Scientist: A binder for this bacterial cytotoxin has to cover aromatic and aliphatic side chains while accommodating the charged groups beside them. How does a nanobody manage both?

The target is: MELYFTEQFEAAYDKLTADEKRGVLKALNLLGDNPKYSSLYVKKMEGCRNIWEARSSKRVRMTFEMKGNVILLRNVGEHDRVLKNP

The starting nanobody is: EVQLVESGGGVVQPGGSLRLSCAASGINISILYNYWYRQAAGIERELIASITNIGDTKYVDSVKGRFTISRDNSENTMYLQMNSLRAEDTGLYYCAARGAGSDGKPDYWGQGTLVTVSS

Predicted structure:
């Protein structure tokens, strides 16, 4: 899978703590290899706009669009904040 | 644990060529933005070449046309092909990488490989 990072995703990533960044990089590594890894808990978000969610840690989520072999990363952060702006 | 390890440095005559390698472990380079920096004695470390996770490249003017950054995702390795080397290219060469951040600061650094260009 090819990963593309939006400006919004990059800005959100910059606000993460060092521990959160390490977790997100690990999750991005898995997502690029195979989005079906069970540890990612990939699921389509309700609202039907081709937006998917993956888990970096218990509280940290990433959102993305998926088309063919391309993943467009949209947002990352605490679960509640990401739900408000996926 | 993420590691970047450079190799391929050495002594070369002016006008010669070297190919530097940067082998990554613990992360796929395909998700990273990748960089080559160099540092001559007594000078600040200088970014000289970059490649985005999707393959777009940039170079500083002093190396443009002579150096080529590339990578091989299947080997998890980044390269710097250096042609038409000059005495001013002498220095310690570092590979570096960053994740998805926009602040431009690398998250990972290699230890460096020495390139000496001398007649």

Colleague: We can compare variants step by step against the current lead, initially that starting sequence. All structures and outcomes here are computed predictions, not assay results. Numbering runs sequentially along each chain, without an antibody scheme.

Scientist: Binder A100, in CDR3, rests against the target's F5, F9 and Y13. Is it true that A100S would leave binding unaffected?

Colleague: Yes, predicted binding is essentially unaffected. Serine keeps F5 and F9 but loses Y13, and is probably small enough to fit. Alanine stays.

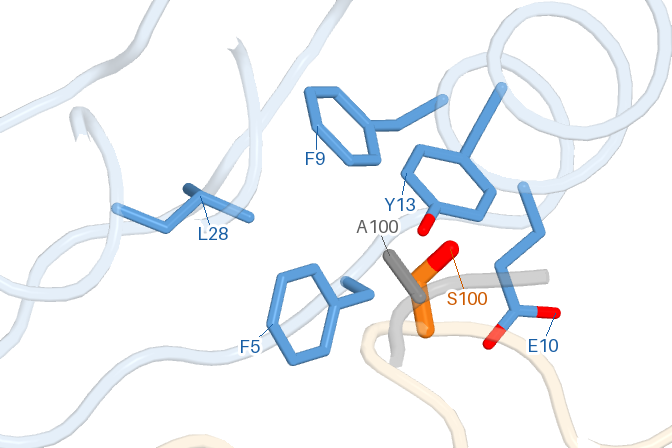
A100S beside target F5, F9 and Y13, with the old side chain gray, the new one orange and target residues blue. Throughout, dashed lines are the polar contacts of just the one model drawn; the discussion ignores those that don't recur across predictions.

Scientist: Binder I31, in CDR1, nestles against target L3, L28 and N29. Does I31Q weaken or strengthen the grip?

Colleague: It greatly weakens the predicted grip. No reliable bound arrangement emerges, probably because a polar amide suits those leucines poorly.

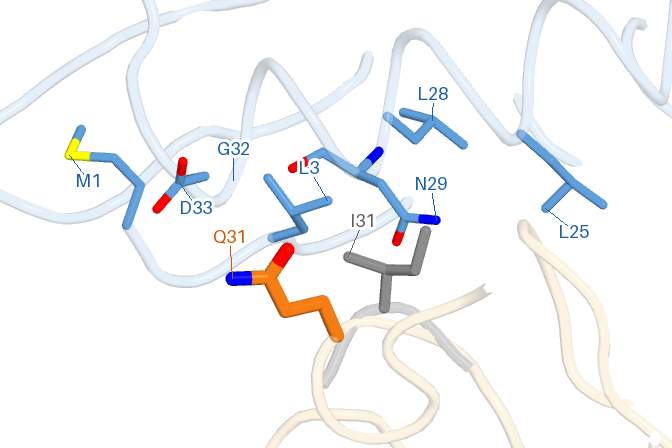
I31Q among target L3, L28 and N29.

Scientist: In CDR3, G101 only grazes target E10, Y13 and D14. Is binding better after G101V, or not?

Colleague: Not. It's predicted to be far worse. The binder's placement becomes uncertain, suggesting there is no room for a branched side chain against this helix.

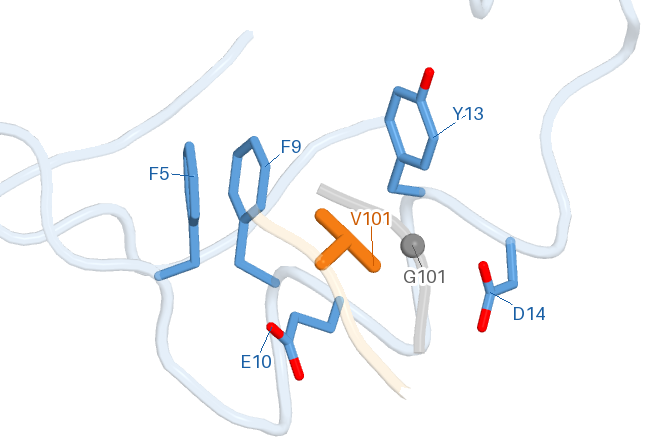
G101V laid onto the earlier design's pose, near target E10, Y13 and D14.

Scientist: I'm deciding whether to order I54L, in CDR2, where isoleucine leans on target Y4. Does it bind better or worse than the current lead?

Colleague: Neither, it's predicted to be about the same. Leucine also reaches Y4, so either hydrophobic shape seems adequate. Isoleucine stays.

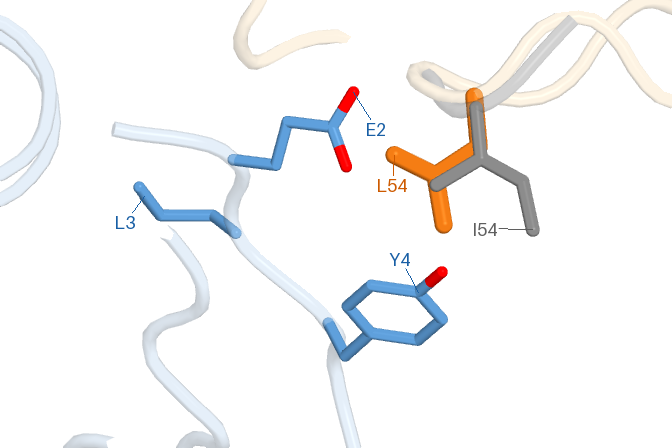
I54L next to target Y4.

Scientist: Say we engineer R98E into CDR3, where arginine has no stable target contact. Gain, loss, or no real change?

Colleague: A large predicted loss. There is no dependable pose, and direct contacts don't explain why. Reversing the charge might bring repulsion from the target's acidic residues.

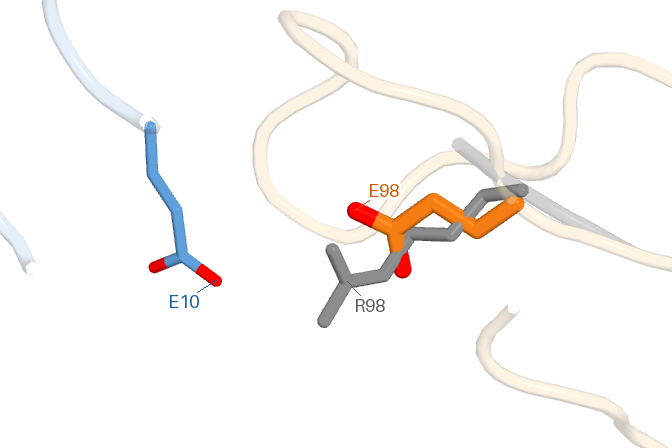
R98E laid onto the earlier design's pose, with target E10.

Scientist: Back at binder G101, skimming target E10, Y13 and D14, is it true that G101N would leave binding unaffected?

Colleague: No, predicted binding drops sharply. The complex is poorly defined, as with valine, so polarity apparently can't compensate for added bulk.

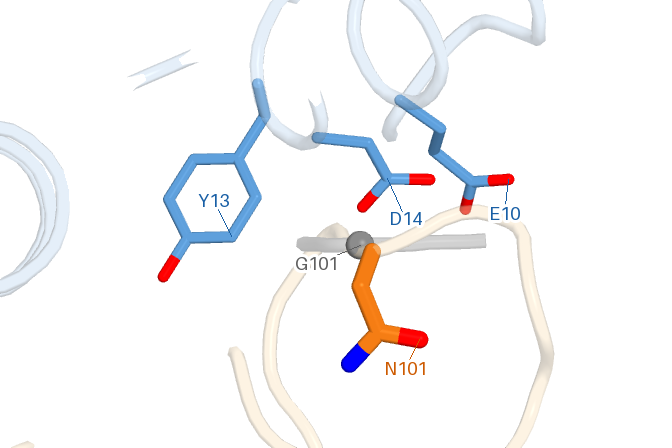
G101N beside target E10, Y13 and D14.

Scientist: Does A100I, replacing the binder's alanine against target F5, F9 and Y13, weaken or strengthen the grip?

Colleague: It weakens it in the prediction. No convincing pose remains. Isoleucine suits aromatic neighbours chemically, but is probably too large here.

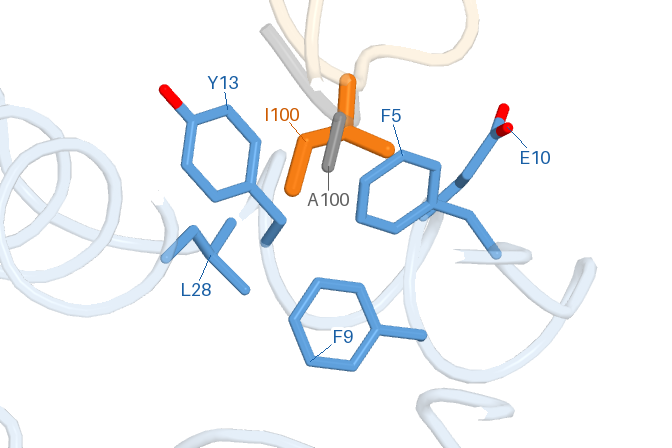
A100I facing target F5, F9 and Y13.

Scientist: In CDR1, Y33 contacts target F5 and hydrogen-bonds to target E10. Is binding better after Y33F, or not?

Colleague: Not better; predicted binding is about unchanged. Phenylalanine keeps the F5 contact without the hydrogen bond, suggesting the hydroxyl adds little. Tyrosine stays.

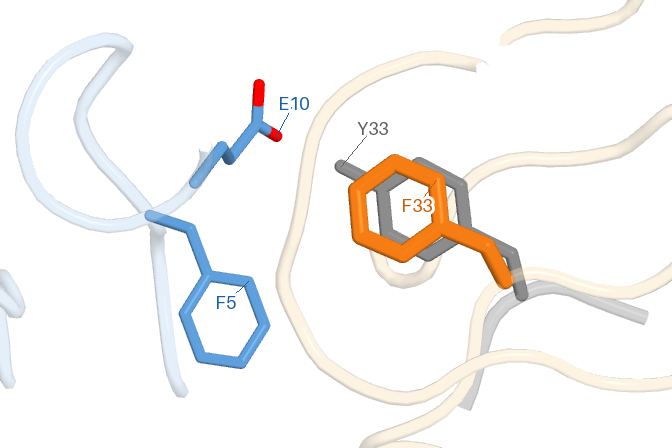
Y33F with target F5 and E10.

Scientist: In CDR2, N53 hydrogen-bonds to the backbone of target L3 and touches target F5. If I order N53W, should I expect better or worse binding?

Colleague: Worse; computed binding drops steeply. The variant has no trustworthy placement. Tryptophan likely sacrifices that hydrogen bond and crowds the target's strand.

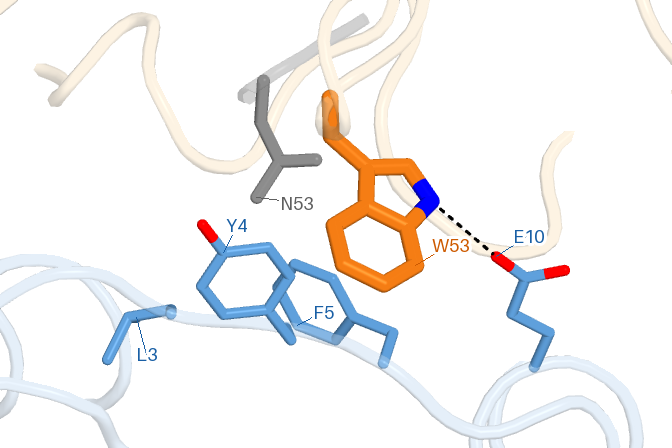
N53W alongside target L3, Y4 and F5.

Scientist: Say we make G101A, adding just a methyl where the binder brushes target E10, Y13 and D14. Gain, loss, or no real change?

Colleague: A predicted loss, though smaller than with valine or asparagine. The pose is again uncertain. The loop may need glycine's tiny size or its backbone freedom.

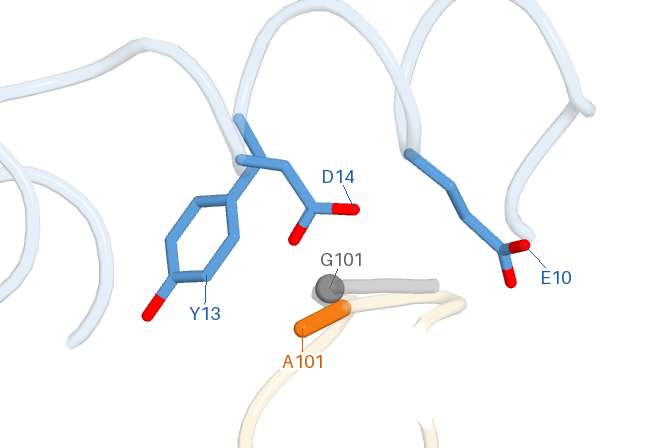
G101A near target E10, Y13 and D14.

Scientist: Is it true that A100M, at the binder's contact with target F5, F9 and Y13, would leave binding unaffected?

Colleague: No, binding is expected to drop. No clear docking arrangement emerges, so even a flexible hydrophobic chain seems too big.

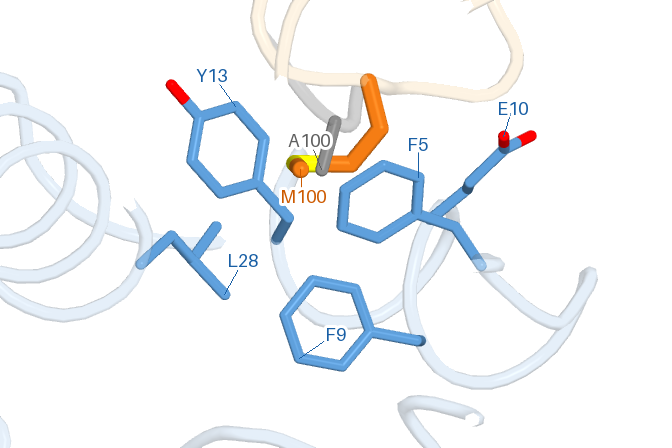
A100M among target F5, F9 and Y13.

Scientist: And A100K, replacing the same alanine against those three target rings: does it weaken or strengthen the grip?

Colleague: It weakens the modelled grip severely. The pose is unreliable, and lysine plausibly adds the cost of burying a charge to that of crowding.

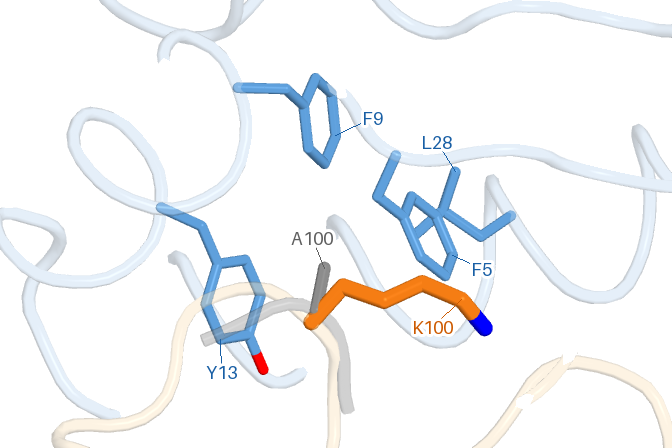
A100K laid onto the earlier design's pose, by target F5, F9 and Y13.

Scientist: In CDR3, S102 touches target E10 and makes backbone and side-chain hydrogen bonds to target D14. Is binding better after S102R, or not?

Colleague: Better, yes, by prediction, and it becomes the current lead. Arginine keeps the backbone bond to D14, gives up the other, and lies against target E7, E10 and A11. Its reach and positive charge probably suit this acidic stretch, although no salt bridge appears.

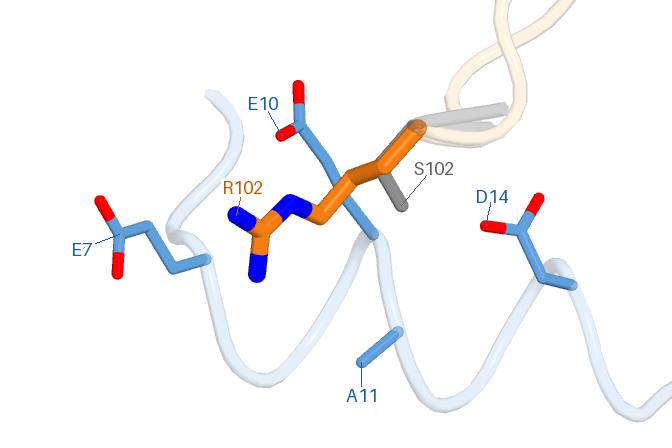
S102R with target E7, E10, A11 and D14.

Scientist: Next door, binder D103 now touches target D14 and makes a backbone hydrogen bond to it, despite their like charges. I'm considering ordering D103G. Does it bind better or worse than the current lead?

Colleague: Worse; predicted binding drops, so aspartate stays. Glycine makes no lasting contact, binder Y33 loses target F5, and binder R102 loses target E7. A looser loop may cost more than relieving the repulsion saves.

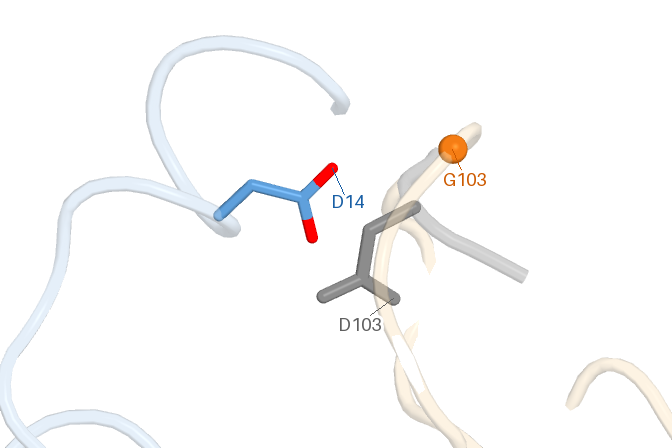
D103G opposite target D14.

Scientist: Say we engineer D107E into CDR3, where aspartate only just reaches target Y13. Gain, loss, or no real change?

Colleague: A predicted gain, and it joins S102R in the current lead. Glutamate rests against Y13, hydrogen-bonds to it and forms a salt bridge with target K21. The extra methylene apparently supplies useful reach, even though binder R102 loses contact with target E7 and E10.

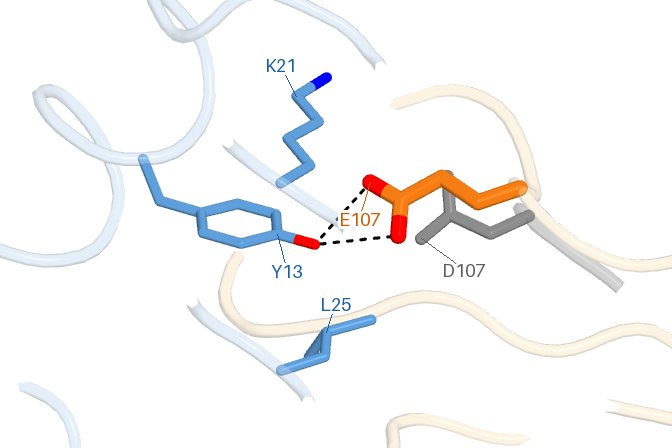
D107E near target Y13, K21 and L25.

Scientist: Binder R98 now forms a salt bridge with target D14 but sits near the positive target K21. Is it true that R98G would leave binding unaffected?

Colleague: No, predicted binding rises, and the edit is carried forward. Glycine only grazes target L25, but binder R102 regains target E10, and binder R102 and D103 make backbone hydrogen bonds to D14 that the preceding lead lacks. Removing a bulky cation near K21 may let the loop settle. Glutamate, tried in the starting background, instead keeps much of the bulk and adds negative charge.

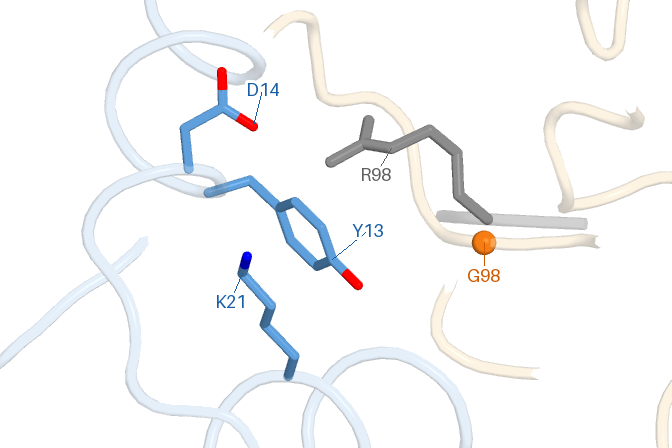
R98G with target Y13, D14 and K21.

Scientist: Binder I31 still sits against target L3, L28 and N29. Does I31L weaken or strengthen the grip?

Colleague: It weakens the predicted grip greatly, so isoleucine stays. Leucine keeps L3 and N29 but misses L28. Binder R102 gains packing and a salt bridge with target E7, and binder Y108 reaches target R22, without making up the loss. Isoleucine's particular branching seems to matter.

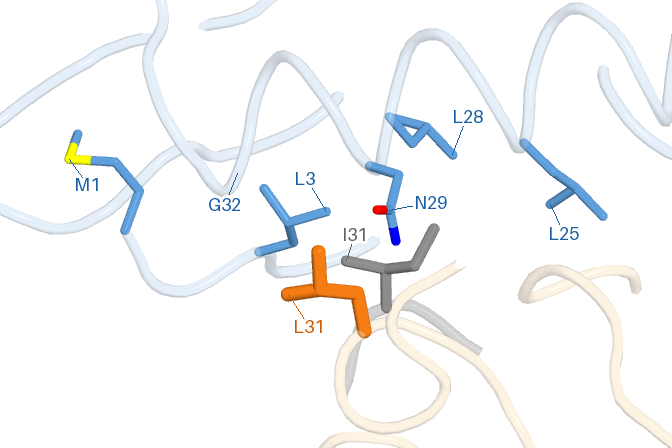
I31L among target L3, L28 and N29.

Scientist: Which design comes out best overall?

Colleague: The one combining R98G, S102R and D107E. Its predicted binding is far better than the start's, and its interface is modelled with confidence.

Its sequence is: EVQLVESGGGVVQPGGSLRLSCAASGINISILYNYWYRQAAGIERELIASITNIGDTKYVDSVKGRFTISRDNSENTMYLQMNSLRAEDTGLYYCAAGGAGRDGKPEYWGQGTLVTVSS

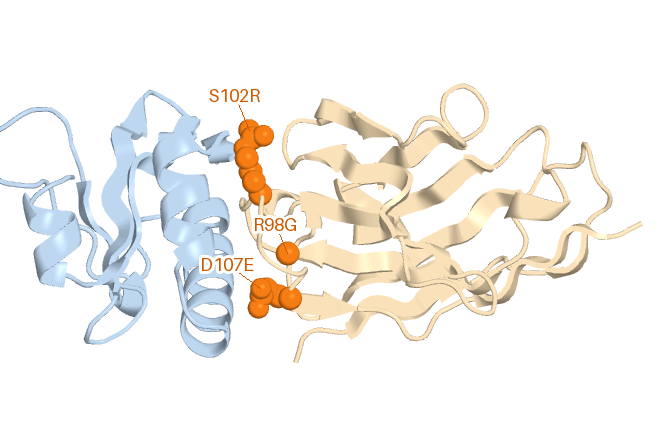
The whole final complex, with the target pale blue, the binder pale orange and side chains that differ from the start as orange spheres.

Scientist: So what does this target want from a binder?

Colleague: The predictions favor a close fit to its hydrophobic surface. In CDR1, that means isoleucine at 31 against target L3 and L28, and an aromatic ring at 33 on target F5. In CDR2, they favor asparagine at 53 bonding to the target's backbone, and accept isoleucine or leucine at 54 on target Y4. Binder N28 hydrogen-bonds to target N29, while binder I27, L32 and Y108 cover target L25, though no edit tests those positions.

In CDR3, they favor small residues: glycine at 98 in the final background, alanine or serine at 100, and glycine at 101. Longer side chains suit 102, where arginine faces the target's acidic helix, and 107, where glutamate ends up against target K21 and L25 without its earlier salt bridge or hydrogen bond. Aspartate is preferred to glycine at 103, despite the neighbouring like charge.

The changes to avoid, by these predictions, are bulk at binder positions 53 and 100, even a methyl at 101, glutamate at 98, and glutamine or even leucine at 31.